The surface this nanobody covers is a patch of helices and neighboring loops on a response regulator transcription factor from Actinomycetes. It is largely leucine and alanine, with a glutamate set among them and polar residues around the rim.

Target sequence: PGAALTARELEVLALVAEGRTNDEIAHELFLSRATVKTHLVHVYDKLGAPSRTAAVAEARRRGLLRG

Starting nanobody: QVQLQESGGGLVQAGGSLTLSCAVSGLTVSTYPVGWFRQAPGKEREFVAAILGILGLTYYTDSVKGRFTISRDNAKNTVFLQMNSLKPEDTAVYYCAAIRDDVFSDFRGEDSYDYWGQGTQVTVSS

Residues are numbered sequentially along each chain, without an antibody numbering scheme. All structures and outcomes here come from computation, and none has been measured in an experiment.

At the start, the binder's CDR2 loop hydrogen bonds to the target's Glu11 through the backbone of Ile54 and Leu55, while Leu52, Leu55, Leu57 and Tyr59 rest on the surrounding surface. CDR3 covers the target's Thr6, Ala7 and Leu10. Each candidate makes a few swaps in the incumbent, the best binder so far, and is judged against it.

The first candidate, D101V/S105A, is predicted to destabilize the complex. In CDR3, Asp101 has no lasting contact and Ser105 only grazes the target's Ala4. The model cannot place the variant with confidence, which leaves no new contacts to inspect, and the old ones do not explain the loss.

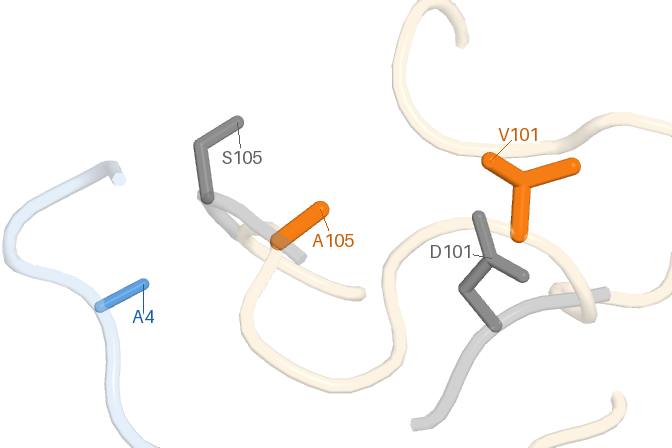
D101V/S105A overlaid near the target's Ala4, with old side chains in gray, new ones in orange and target residues in blue. Each close-up shows one of several predicted models, with close polar atoms joined by dashes; a bond that most other predictions lack is treated as absent in the text.

With G53H/D102R, predicted affinity decreases, and no reliable pose emerges. The binder's Gly53 lies beside the target's Glu11, where a histidine ring may not fit. Its Asp102 brushes the target's Thr6, Ala7 and Arg8, so an arginine there could meet a like charge.

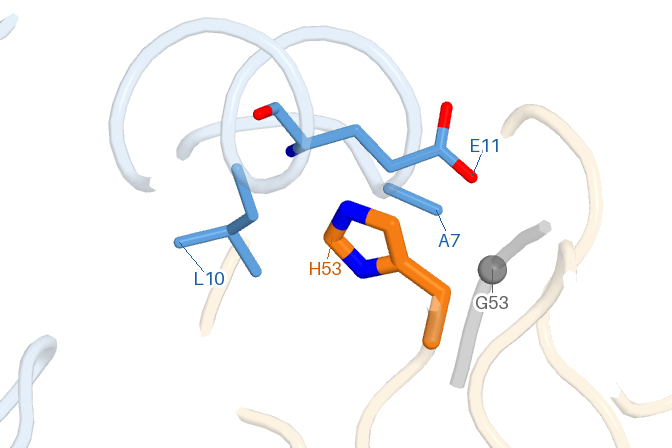
G53H beside the target's Ala7, Leu10 and Glu11.

I54V/S105E is less likely to bind, by the model. Ile54 bonds to the target's Glu11 through its backbone, which valine could in principle also do, and Ser105 is peripheral. With the variant's placement uncertain, neither the shorter side chain nor the added charge can be singled out.

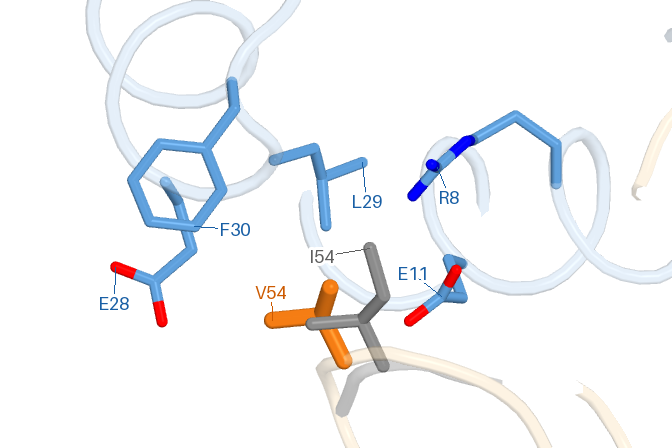
I54V among the target's Arg8, Glu11, Leu29 and Phe30.

Predicted affinity also falls for L55A/Y59M/D102M, which has no dependable pose. Leu55 nestles against the target's Glu11, Leu15, Glu28 and Leu29, a space alanine would leave largely empty. Tyr59 lies on the target's Leu64 and hydrogen bonds to its backbone, and methionine lacks the hydroxyl for that. Either loss plausibly outweighs replacing the lightly engaged Asp102.

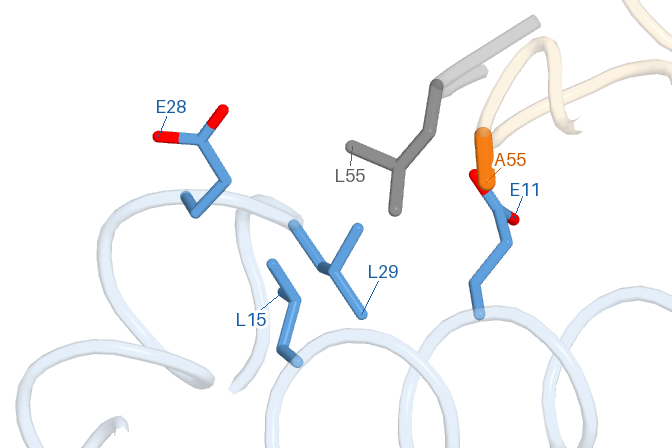
L55A overlaid against the target's Glu11, Leu15, Glu28 and Leu29.

G53K/I54P/F104G is predicted to destabilize the complex, and the model finds no convincing fit. Proline has no backbone NH, so it cannot donate Ile54's hydrogen bond to the target's Glu11. Lysine may crowd the same turn, while glycine removes the ring that Phe104 lays on the target's Thr6 and Ala7.

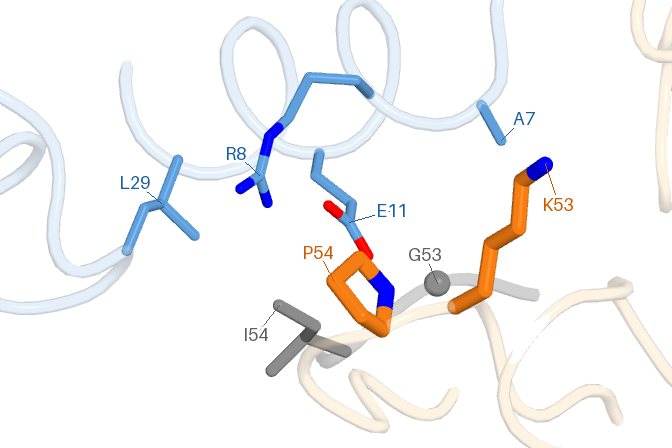
G53K/I54P near the target's Ala7, Arg8, Glu11 and Leu29.

For F104N/G109E, predicted affinity increases sharply, making it the new incumbent. Asn104 only skims the target's Thr6, giving up the phenylalanine's packing, and position 109 has no steady contact before or after. The gains come elsewhere: the binder's Ile54 settles on the target's Leu29, and its Asp102 meets Ala7 and hydrogen bonds to the backbone of Arg8. Losing the bulky ring may let CDR3 seat better, though Glu109 could contribute too.

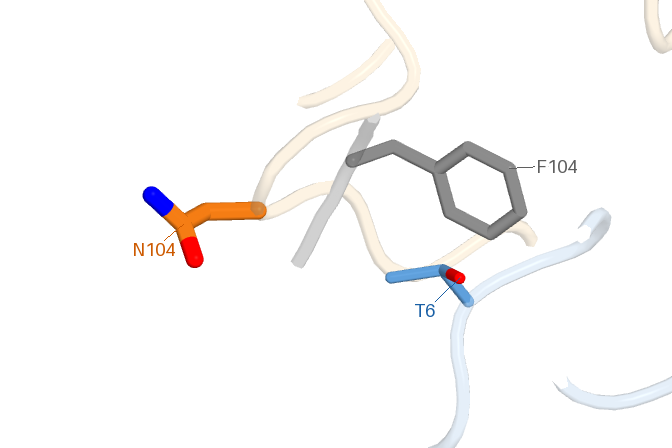
F104N overlaid beside the target's Thr6.

P33A/S105A is far less likely to bind, by the model, so the incumbent stays. Pro33 in CDR1 lightly touches the target's Ala7, and Ser105 does the same at Leu5 and Thr6. Such faint contacts hardly explain why the pose becomes uncertain, although removing a proline could loosen the loop.

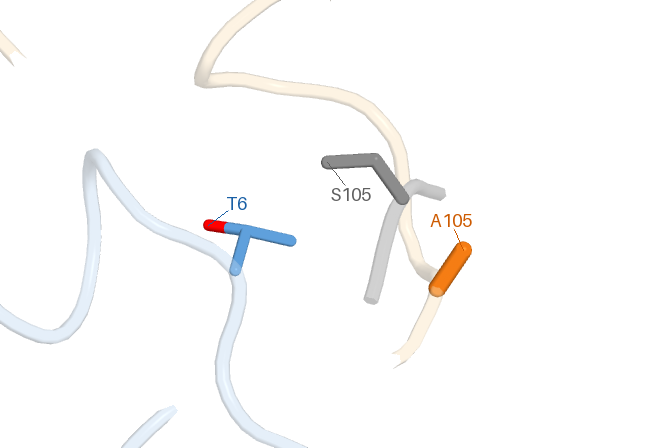
S105A next to the target's Thr6.

T31R/D101V is predicted to stabilize the complex and takes over as incumbent. Thr31 in CDR1 has no regular contact, whereas the longer arginine just reaches the target's Phe30. Val101, like the aspartate, stays clear of the target, but the neighboring Asp102 now presses on the target's Thr6. D101V also appeared in a losing candidate, so its effect may depend on the rest of the binder.

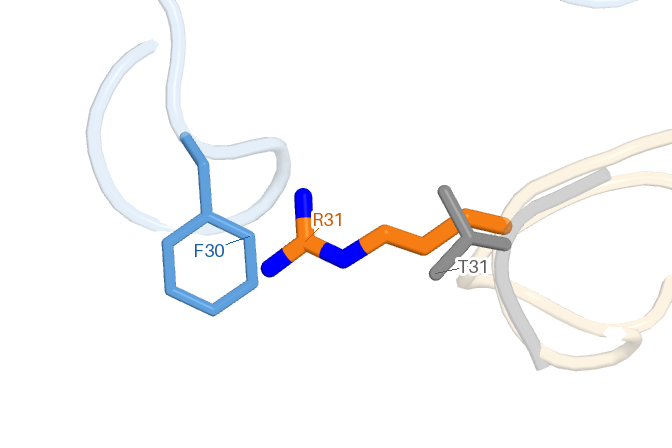
T31R and the target's Phe30.

Predicted affinity drops steeply with I54L/F107G, and no trustworthy pose remains. In the incumbent, Ile54 leans on the target's Leu29 and Phe30, and leucine's different branching may fit them less well. Glycine also strips away the ring with which Phe107 covers the target's Leu10.

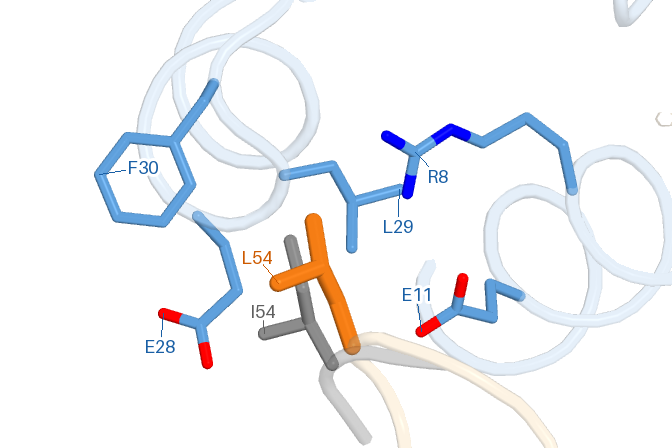
I54L overlaid among the target's Arg8, Glu11, Leu29 and Phe30.

L55V/S105Y is predicted to destabilize the complex greatly. Valine is hydrophobic but shorter than Leu55, and may not reach the target's Leu15 and Leu29. Tyrosine puts a large ring where Ser105 skirts the target's Ala4, Leu5 and Thr6. Without a firm pose, both explanations stay open.

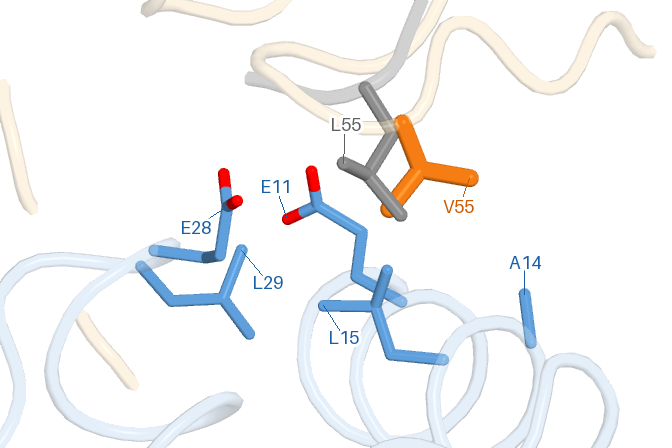
L55V facing the target's Glu11, Leu15, Glu28 and Leu29.

By the model, L55W/F107Y/R108N is much less likely to bind, and it cannot be docked convincingly. Tryptophan may overfill the space Leu55 occupies, and tyrosine adds a polar group to the ring lying on the target's Leu10. Arg108 now only brushes the target's Gly63 and Leu64, so it has less contact to lose.

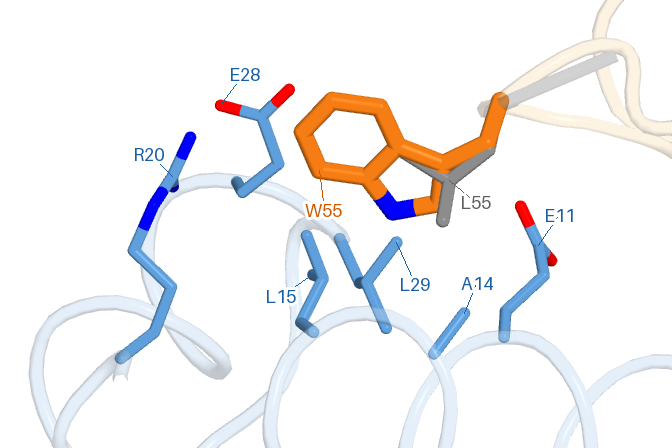
L55W overlaid near the target's Glu11, Leu15, Arg20, Glu28 and Leu29.

L57A/Y59F/S105W brings a large decrease in predicted affinity and an unresolved pose. Leu57 spans the target's Leu10, Glu11 and Ala14, which alanine is probably too small to cover. Phenylalanine keeps Tyr59's ring for the target's Leu10 and Leu64 but lacks the hydroxyl for bonding to the Leu64 backbone. Tryptophan may also crowd the rim at position 105.

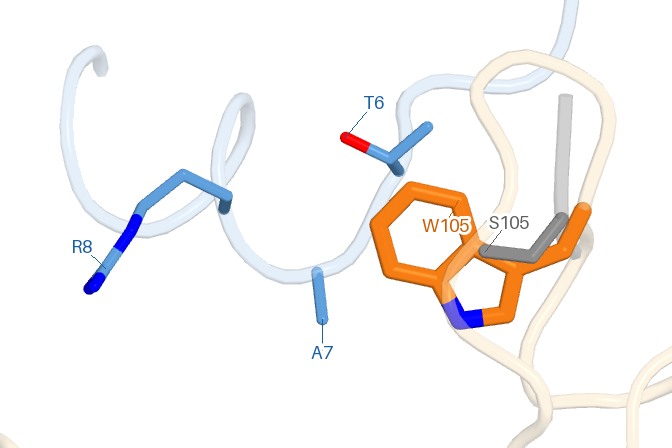
S105W overlaid beside the target's Thr6, Ala7 and Arg8.

The model expects D102E/S105F/D106R to destabilize the complex severely and gives no clear placement. Asp102 hydrogen bonds to the backbone of the target's Arg8, and glutamate's extra carbon could spoil that geometry despite keeping the charge. The other swaps add bulk at Ser105 and reverse the charge of Asp106, which rests on the target's Ala4.

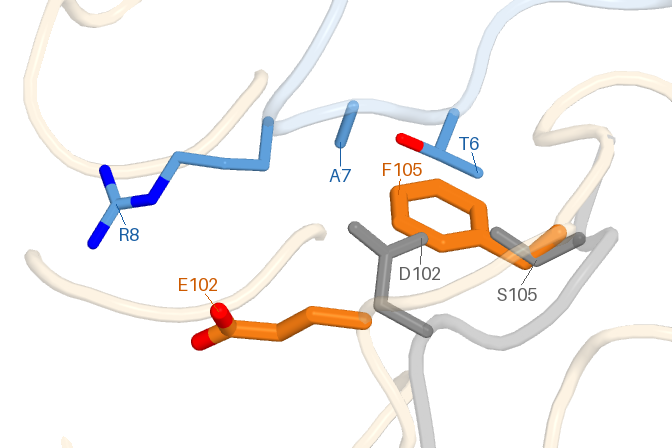
D102E/S105F overlaid along the target's Thr6, Ala7 and Arg8.

L55H/D102F, too, is far less likely to bind, by the model, with no settled pose. Histidine brings a flat, polar ring to Leu55's place against the target's leucines. Phenylalanine has no side-chain acceptor to continue Asp102's bond to the target's Arg8 backbone. Both parts of the interface may suffer.

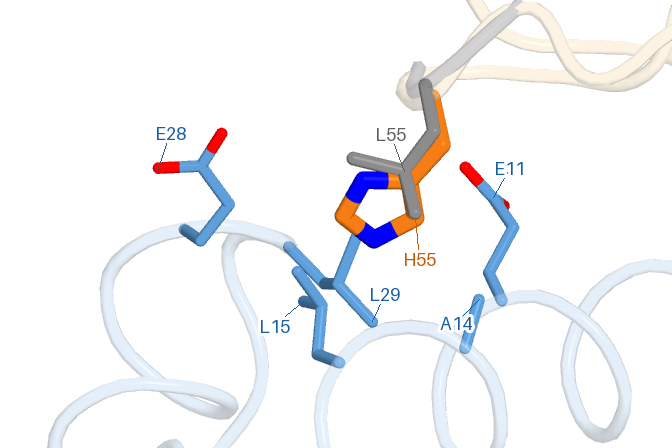
L55H overlaid against the target's Glu11, Leu15, Glu28 and Leu29.

With R31V/I54L, predicted affinity decreases heavily and the binder's position becomes doubtful. Valine probably cannot match Arg31's reach toward the target's Phe30, while leucine reshapes Ile54's contact with Leu29 and Phe30. I54L has now lost alongside different partners, which suggests a preference for isoleucine without proving it.

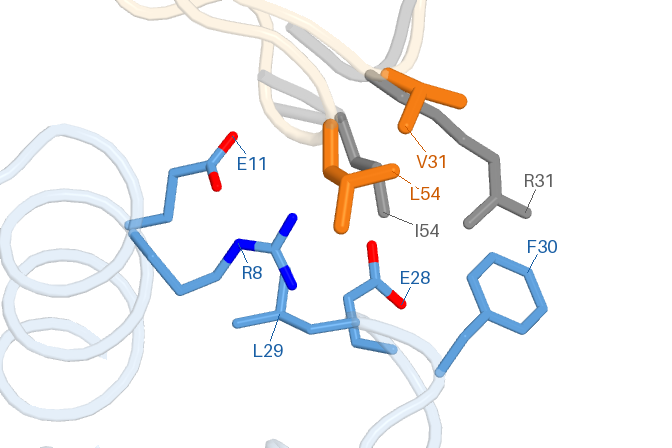
R31V/I54L near the target's Glu11, Leu29 and Phe30.

A large destabilization of the complex is predicted for L55D/R108F, again without a credible pose. Aspartate would trade Leu55's hydrophobic packing for a negative charge beside the target's Glu11 and Glu28. That seems a likelier cause than losing Arg108's slight contact with the target's Gly63 and Leu64.

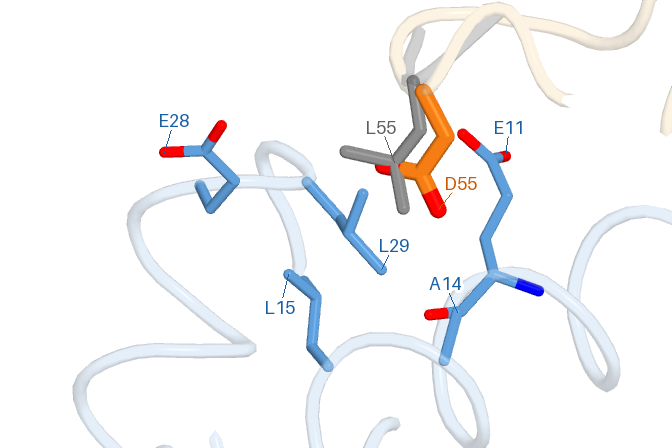
L55D overlaid by the target's Glu11, Leu15, Glu28 and Leu29.

L55R/L57G sharply lowers predicted affinity and cannot be positioned reliably. Arginine might seem a good partner for the target's glutamates, but it is a poor substitute for Leu55 against Leu15 and Leu29. Glycine meanwhile removes Leu57's cover over the target's Leu10 and Ala14, so the charge is not tested alone.

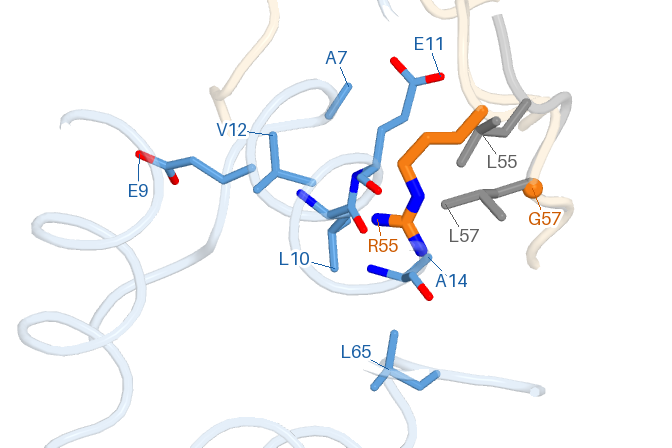
L55R/L57G overlaid near the target's Leu10, Glu11 and Ala14.

G53A/S105G is much less likely to bind, by the model. Gly53 and Ser105 touch the target only lightly, so contacts say little about why no secure pose is found. The CDR2 turn beside the target's Glu11 may need glycine's backbone freedom, or a new glycine may make CDR3 too flexible.

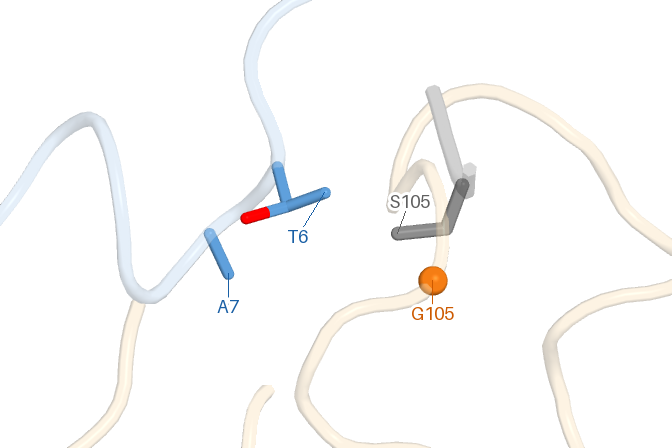
S105G beside the target's Thr6 and Ala7.

P33A/V34I/S105A is predicted to stabilize the complex and replaces the incumbent. Ala33 touches the target's Ala7 more lightly than proline did, position 34 stays out of contact, and Ala105 still grazes the target's Leu5 and Thr6. The larger change is in CDR3. The binder's Asp102 gives up its hold on Thr6 and Arg8, while its Val101 packs on Ala7 and forms backbone-to-backbone hydrogen bonds with Ala7 and Arg8.

A smaller residue at 33 may make room for this shift. P33A/S105A lost badly before, but this binder also carries V34I and T31R/D101V, so no one swap earns the credit.

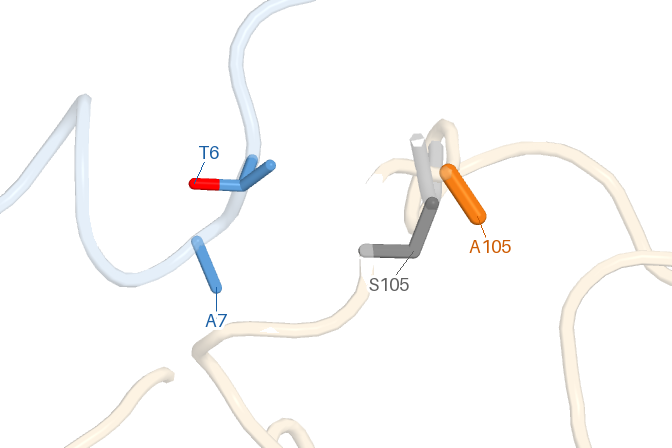
S105A alongside the target's Thr6 and Ala7.

That candidate is the best overall, carrying T31R/P33A/V34I/D101V/F104N/S105A/G109E. Its modelled interface is confident, and the model rates it far more likely to bind than the starting nanobody.

Final nanobody: QVQLQESGGGLVQAGGSLTLSCAVSGLTVSRYAIGWFRQAPGKEREFVAAILGILGLTYYTDSVKGRFTISRDNAKNTVFLQMNSLKPEDTAVYYCAAIRVDVNADFREEDSYDYWGQGTQVTVSS

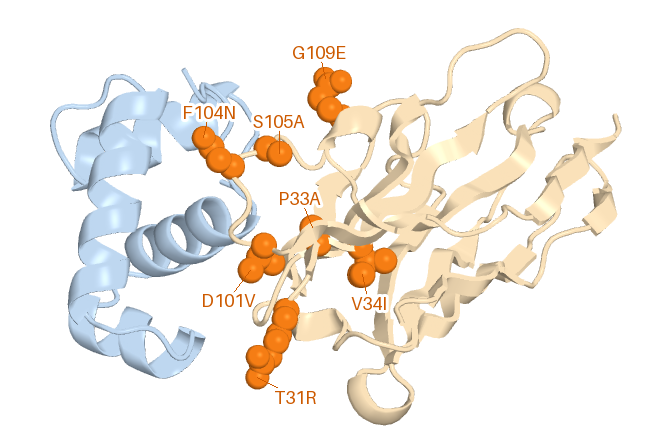
The final complex, with the target in pale blue, the binder in pale orange and side chains that differ from the start as orange spheres.

The predictions favor keeping CDR2 intact. The binder's Ile54 and Leu55 offer backbone hydrogen bonds to the target's Glu11, and their aliphatic side chains cover the target's Leu15, Leu29 and Phe30. The binder's Leu52 sits on Ala7, its Leu57 and Phe107 shield Leu10, and its Tyr59 supplies both a ring and a hydrogen bond at Leu64.

In CDR3, they favor compact side chains near the target's Thr6, Ala7 and Arg8. The binder's Val101 provides a small hydrophobic contact and backbone pairing, and its polar Asn104 rests on Thr6 and hydrogen bonds to the target's Lys46. Alanine or serine suits binder position 105, with Asp106 next door lying on the target's Ala4.

The predictions argue against replacing the binder's Gly53, Ile54, Leu55 or Asp102, trimming Leu57 or Phe107, or placing an aromatic ring at 105. These swaps were always tested with others, so each warning is an inference. What the model favors is a conserved hydrophobic CDR2 around the target's Glu11, with adjustments in CDR1 and CDR3 that let the binder's backbone meet Ala7 and Arg8.